The target is an AlpA family transcriptional regulator from Betaproteobacteria, possibly a single domain of it.

Target sequence: MSKGIFIPATLPLTGKSRWSTIQKYSPVSRETFRKLSLKGRAPRPERMGIRCTYYDNQELHRWLKDPANYQSN

Starting binder: NSEEERRRKIEEIKRFIREALEKIEEVPASEVKKVIDDLLVLVYLYAKDDDDLMAVVYSLEDLLDEKGLTPEEFREKARKVLEKSLKELDEMQ

All structures and binding effects described here were computed, not measured in a laboratory.

## Mutant 1

Changing binder Leu40 to Met and Val41 to Tyr weakened predicted binding relative to the starting design. Both sit in helix 2. Neither design could be placed reliably on the target, so contacts offered no explanation.

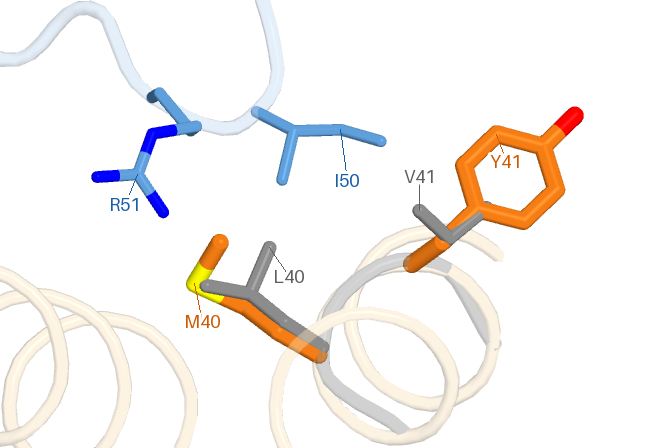
Leu40 to Met and Val41 to Tyr near target Ile50 and Arg51, with the old binder laid onto the new pose (old side chains gray, new orange, target blue). In every panel, a dashed line is a polar contact in that particular model; the description keeps to bonds found in a majority of the models.

## Mutant 2

Tyr44 to Lys in helix 2, with Glu61 to Asp in helix 3, underperformed the starting design in silico. The pair added a positive charge and shortened an acidic side chain, and the binder's placement remained uncertain.

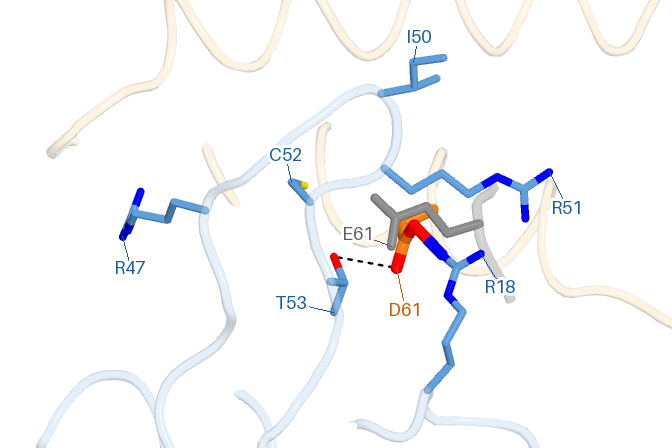
Glu61 to Asp near target Ile50, Arg51 and Thr53.

## Mutant 3

With Met54 to Trp and Glu61 to Gln, both in helix 3, the mutant came out ahead in the prediction and became the best design so far. A well-defined complex appeared. Trp54 lay against target Arg47, a natural partner for an aromatic ring. Gln61 touched target Arg51 and hydrogen-bonded to Thr53 and the backbone of Ile50. Either mutation, or both, could have brought the gain.

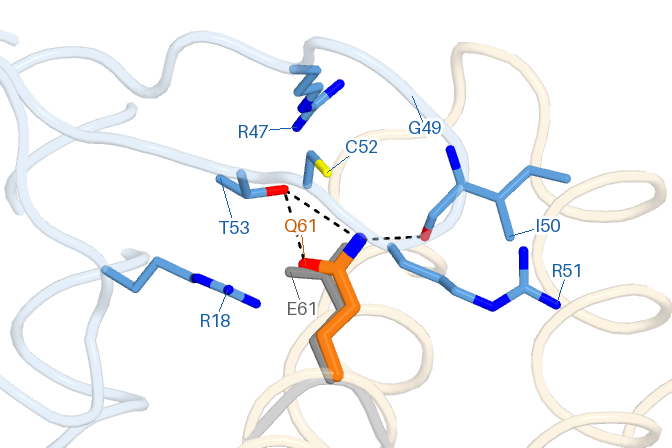
Glu61 to Gln near target Ile50, Arg51 and Thr53.

## Mutant 4

Leu40 to Ile together with Ala55 to Lys was predicted to be very harmful. Leu40 had rested against target Ile50 and Arg51, and Ala55 against target Arg34. The mutant had no dependable binding mode. Lysine may have been repelled by Arg34, or isoleucine's branching may have spoiled the fit.

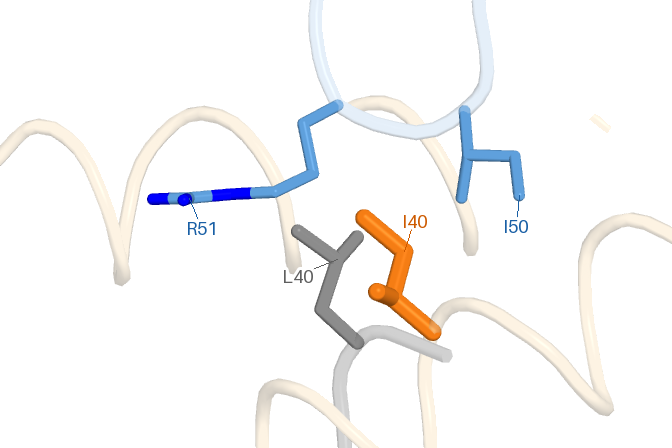
Leu40 to Ile beside target Ile50 and Arg51.

## Mutant 5

Predicted binding was much weaker after Tyr44 to Arg, Tyr58 to Ala and Asp62 to Phe. Tyr44 had covered target Ile50. Tyr58 had lain against target Arg30, Arg34 and Thr53 and hydrogen-bonded to Arg47, while Asp62 had touched target Trp19 and formed a salt bridge with Arg30. Losing both tyrosines and the acid probably explained why the complex became uncertain.

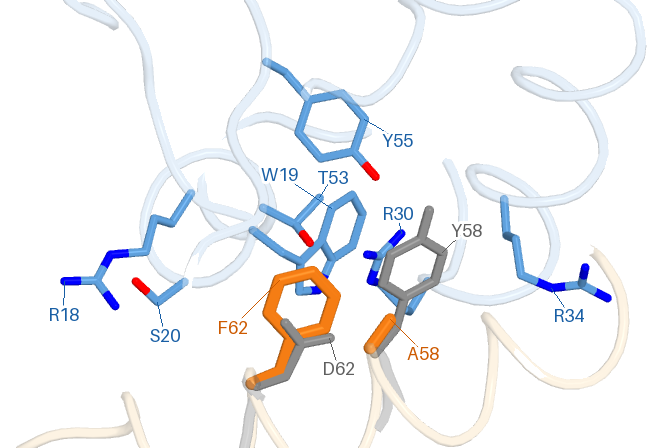
Tyr58 to Ala and Asp62 to Phe, laid onto the earlier pose near target Trp19, Arg30 and Arg34.

## Mutant 6

Val41 to His with Tyr58 to Leu came out behind in the prediction. Val41 had touched target Ile50, and histidine is more polar. Leucine kept position 58 hydrophobic but lacked the ring and the hydroxyl that suit a site among target arginines. No reliable placement emerged, and neither mutation was isolated.

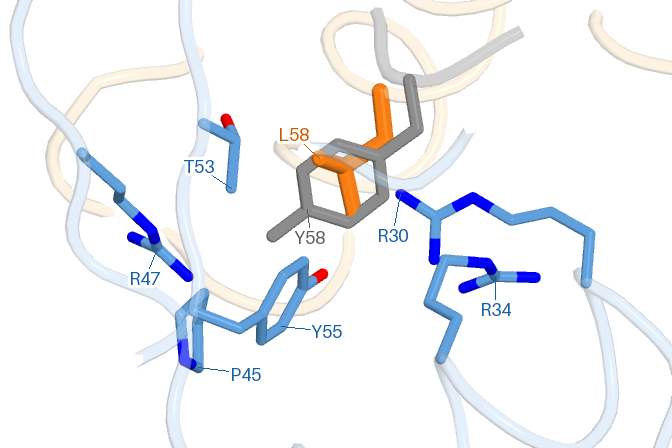
Tyr58 to Leu near target Arg30, Arg34, Arg47 and Thr53.

## Mutant 7

The combination of Asp51 to Glu, Trp54 to Met, Gln61 to Glu and Lys80 to Glu underperformed badly in silico. Asp51 had formed a salt bridge with target Arg47, whereas Lys80, in helix 4, had made no lasting target contact. Positions 54 and 61 reverted to their starting residues, which plausibly accounted for the return of an ill-defined complex.

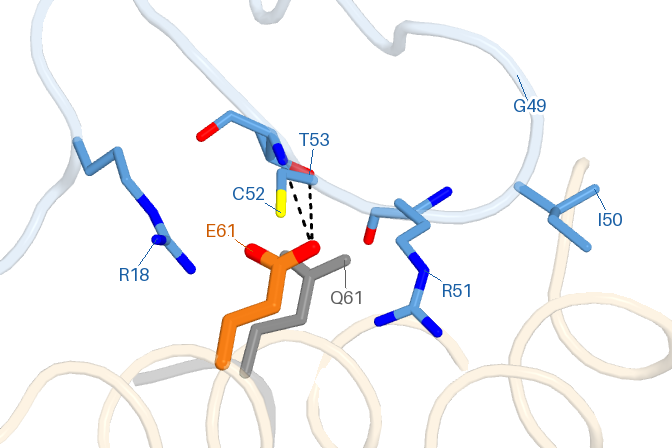
Gln61 to Glu near target Ile50, Arg51 and Thr53.

## Mutant 8

On its own, Ala55 to His was predicted to be harmful. Alanine had sat against target Arg34, and with histidine the binder could not be positioned with certainty. The larger ring may have been hard to accommodate in this particular design.

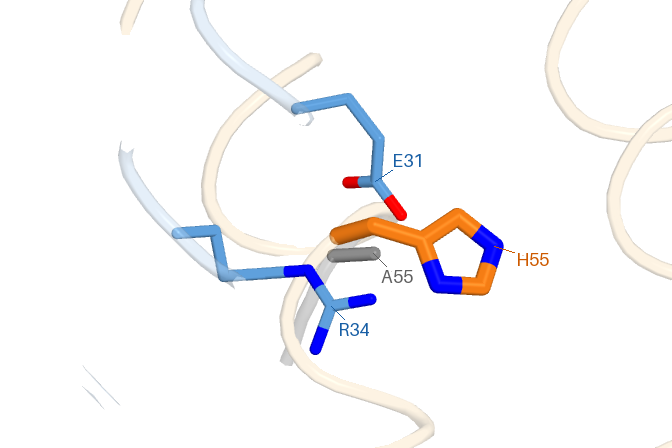
Ala55 to His near target Glu31 and Arg34.

## Mutant 9

Asp37 to Ser and Asp65 to Gly left the mutant far behind in the prediction. Asp37, in helix 2, had formed a salt bridge with target Arg51. Asp65, in helix 3, had formed another with target Arg18 and hydrogen-bonded to Ser20. Neither replacement can balance an arginine's charge, a likely reason the binding mode became doubtful.

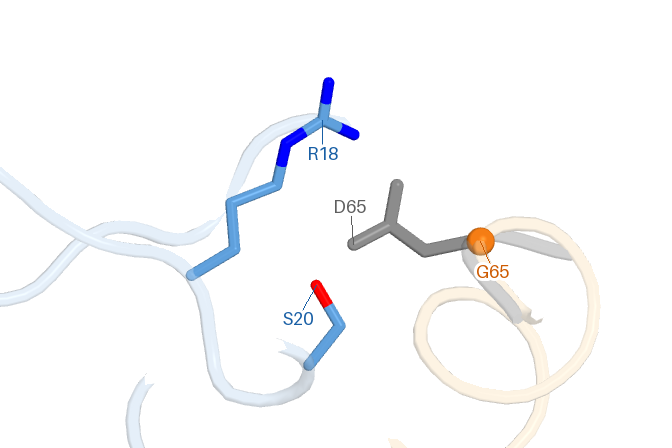
Asp65 to Gly, laid onto the earlier pose near target Arg18 and Ser20.

## Mutant 10

The single mutation Asp51 to Glu strengthened predicted binding and was carried forward. Like aspartate, this helix 3 glutamate touched target Leu38, formed a salt bridge with Arg47 and hydrogen-bonded through its backbone to Arg34. The unchanged contacts did not explain the gain, though longer reach or glutamate's greater preference for helices might have helped. This mutation was therefore an unlikely cause of mutant 7's decline.

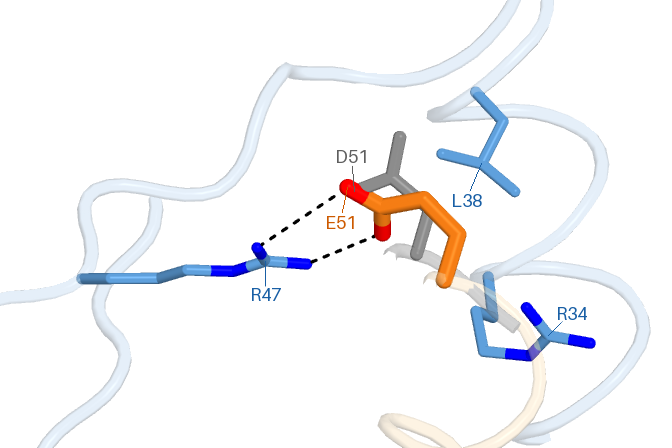
Asp51 to Glu near target Arg34, Leu38 and Arg47.

## Mutant 11

A mutant carrying Val32 to Ala, Leu42 to Gly, Thr70 to Ser and Glu88 to Met outperformed the best design so far in silico, and all four mutations were kept. Positions 32 and 42 lie in helix 2, 70 in a loop and 88 in helix 4. None touched the target consistently before or after, so contacts left the gain unexplained.

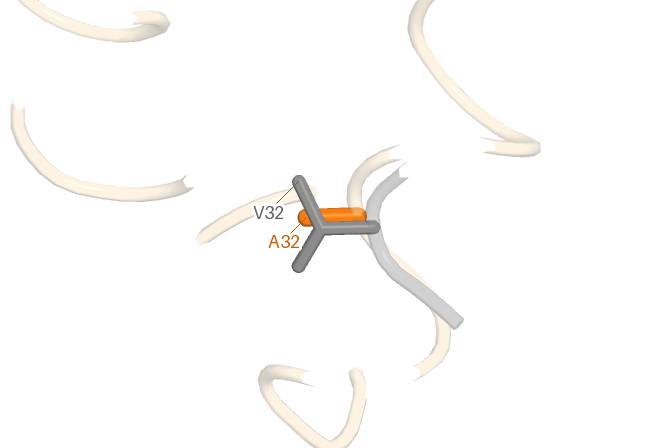
Val32 to Ala, with no target residue close enough to be drawn.

## Mutant 12

Asp65 to Ala alone made predicted binding much weaker. Aspartate had nestled against target Arg18 and Ser20, with a salt bridge to the first and a hydrogen bond to the second. Alanine can form neither, and the complex lost definition. Since alanine suits helices well, the missing carboxylate was the likely cause.

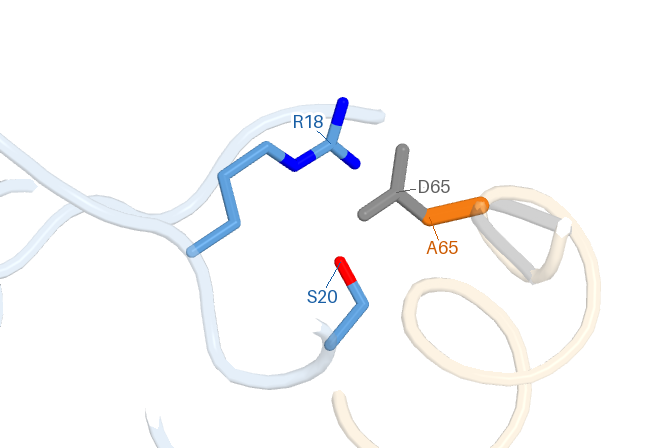
Asp65 to Ala, laid onto the earlier pose near target Arg18 and Ser20.

## Mutant 13

By itself, Gln61 to Glu was predicted to be very harmful. Glutamate still touched target Arg51 and hydrogen-bonded to Thr53, but the bond to the Ile50 backbone disappeared. Glutamine's amide can donate a hydrogen bond to a backbone carbonyl, while a charged carboxylate cannot. That donor apparently mattered more than a negative charge beside Arg51.

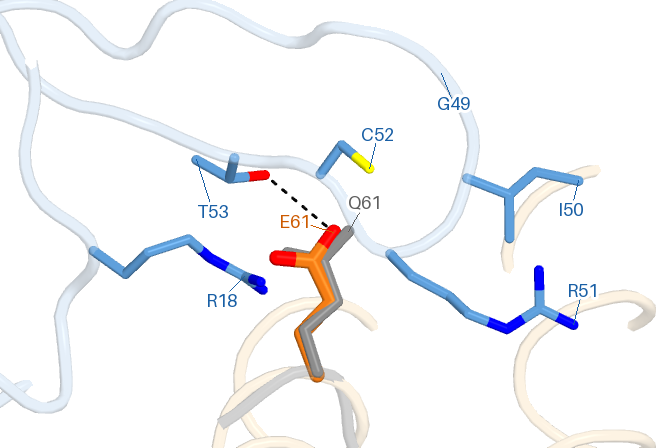
Gln61 to Glu near target Ile50, Arg51 and Thr53.

## Mutant 14

Ser2 to Asn, Leu45 to Lys and Ala55 to His together came out far ahead in the prediction, giving a new best design so far. Positions 2 and 45, in helices 1 and 2, made no persistent target contact either way. His55 lay against target Arg34, as alanine had. Elsewhere, binder Met88 gained a contact with target Glu31, and binder Asp52 lost its salt bridge to Arg34. Histidine had been unfavorable in mutant 8, so its effect seemed to depend on the surrounding sequence, and no single mutation could be credited.

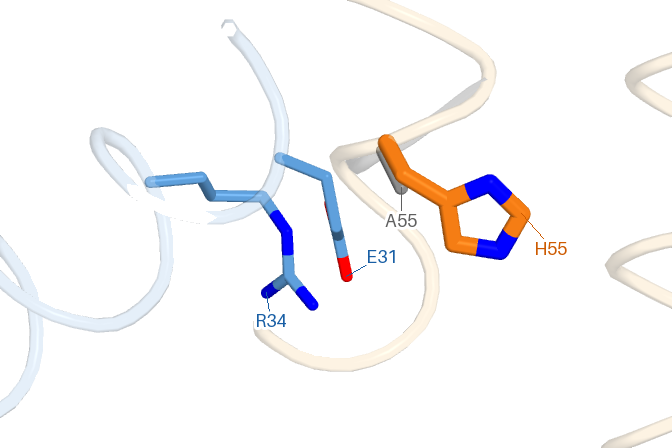
Ala55 to His near target Glu31 and Arg34.

## Mutant 15

Predicted binding fell sharply with Gln61 to Trp, and no trustworthy placement remained. The bulky ring probably could not reproduce glutamine's paired hydrogen bonds to target Thr53 and the Ile50 backbone.

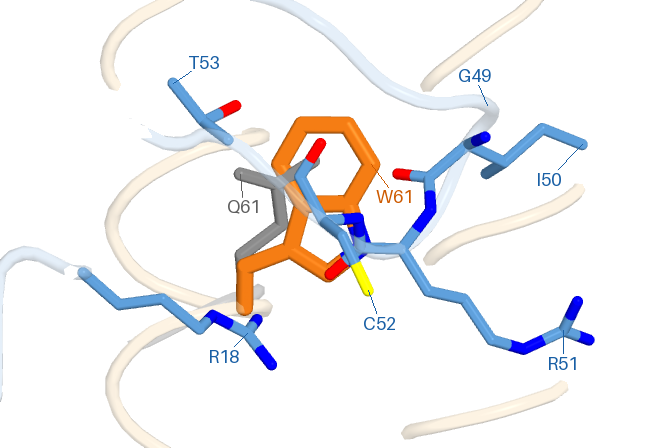
Gln61 to Trp, laid onto the earlier pose near target Ile50, Arg51 and Thr53.

## Mutant 16

Val41 to Ser with Tyr44 to Trp underperformed by a wide margin in silico. Val41 had only grazed target Ile50 and Arg51, while Tyr44 had leaned on Ile50. The complex became uncertain despite keeping an aromatic ring at 44. Tryptophan may have been too large, or serine too polar.

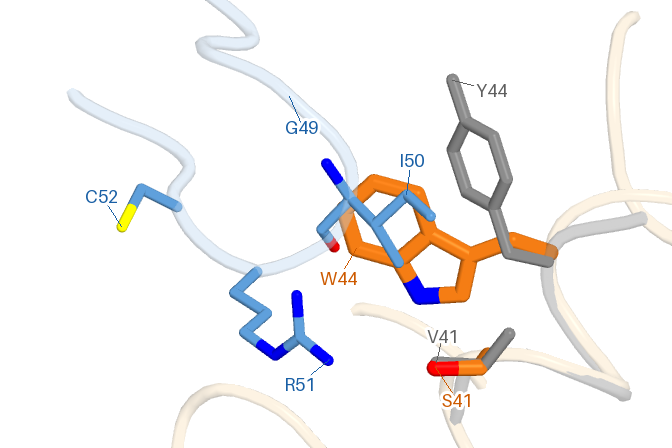
Tyr44 to Trp and Val41 to Ser, laid onto the earlier pose near target Ile50 and Arg51.

## Mutant 17

Combining Val41 to Thr, Tyr44 to Ser and Gln61 to Glu gave much weaker predicted binding and an unresolved binding mode. The first two mutations reduced the nonpolar surface facing target Ile50. The third had been very costly alone, so their own share was unclear.

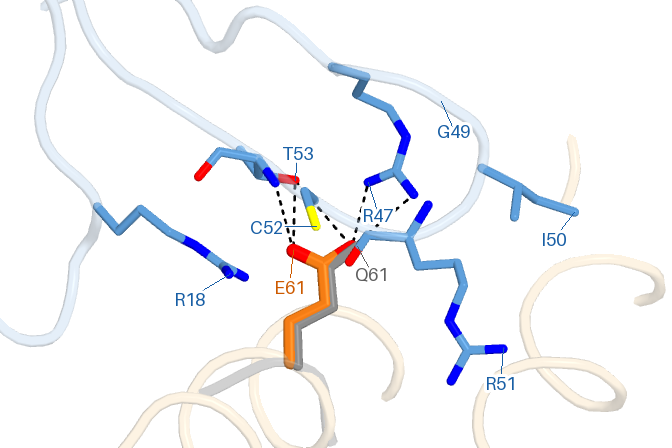
Gln61 to Glu near target Ile50, Arg51 and Thr53.

## Mutant 18

Leu40 to Glu with Gln61 to His finished far behind in the prediction, without a reliable placement. Glutamate put a charge where leucine had met target Ile50 and Arg51. Histidine can donate hydrogen bonds, but its rigid ring may not have reached both of glutamine's partners.

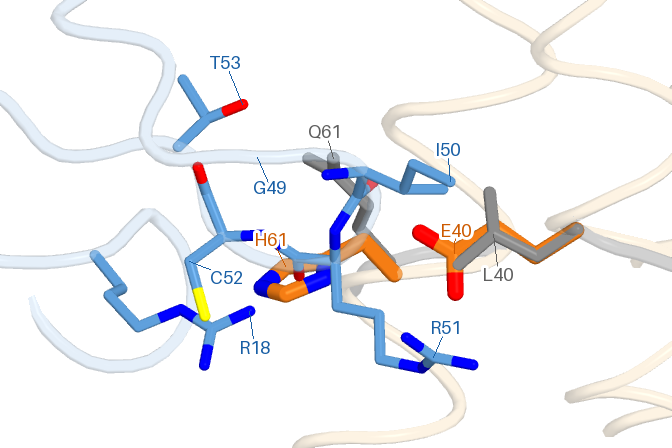
Gln61 to His and Leu40 to Glu, laid onto the earlier pose near target Ile50, Arg51 and Thr53.

## What the predictions favored

The best design overall was mutant 14, which also carried the mutations of mutants 3, 10 and 11. It far outperformed the starting design in silico and had a confidently modelled interface.

Final binder: NNEEERRRKIEEIKRFIREALEKIEEVPASEAKKVIDDLLVGVYKYAKDDEDLWHVVYSLQDLLDEKGLSPEEFREKARKVLEKSLKMLDEMQ

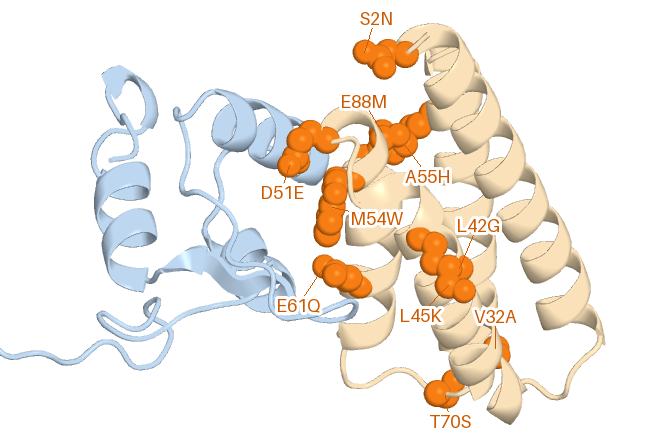
The final complex, with the target pale blue, the binder pale orange and side chains that differ from the start as orange spheres.

The predictions favored a binder that met this arginine-rich surface with acids and aromatic rings, mostly from helix 3. Binder Asp37, Glu51, Asp62 and Asp65 paired with target Arg51, Arg47, Arg30 and Arg18, respectively. Binder Trp54 lay against Arg47, His55 against Arg34, and Tyr58 among Arg30, Arg34 and Arg47. From helix 2, nonpolar Leu40 and aromatic Tyr44 covered target Ile50, while Met88 in helix 4 touched target Glu31.

Single mutations gave the clearest guidance, favoring glutamine at 61 to bond with target Thr53 and the Ile50 backbone, aspartate at 65, and glutamate over aspartate at 51. They argued against an acid or a bulky ring at 61 and against removing the carboxylate at 65. Histidine at 55 depended on context. With less certainty, because these mutations came in groups, the predictions also disfavored removing the acids at 37 and 62, replacing Tyr58, or changing Leu40, Val41 and Tyr44 around target Ile50.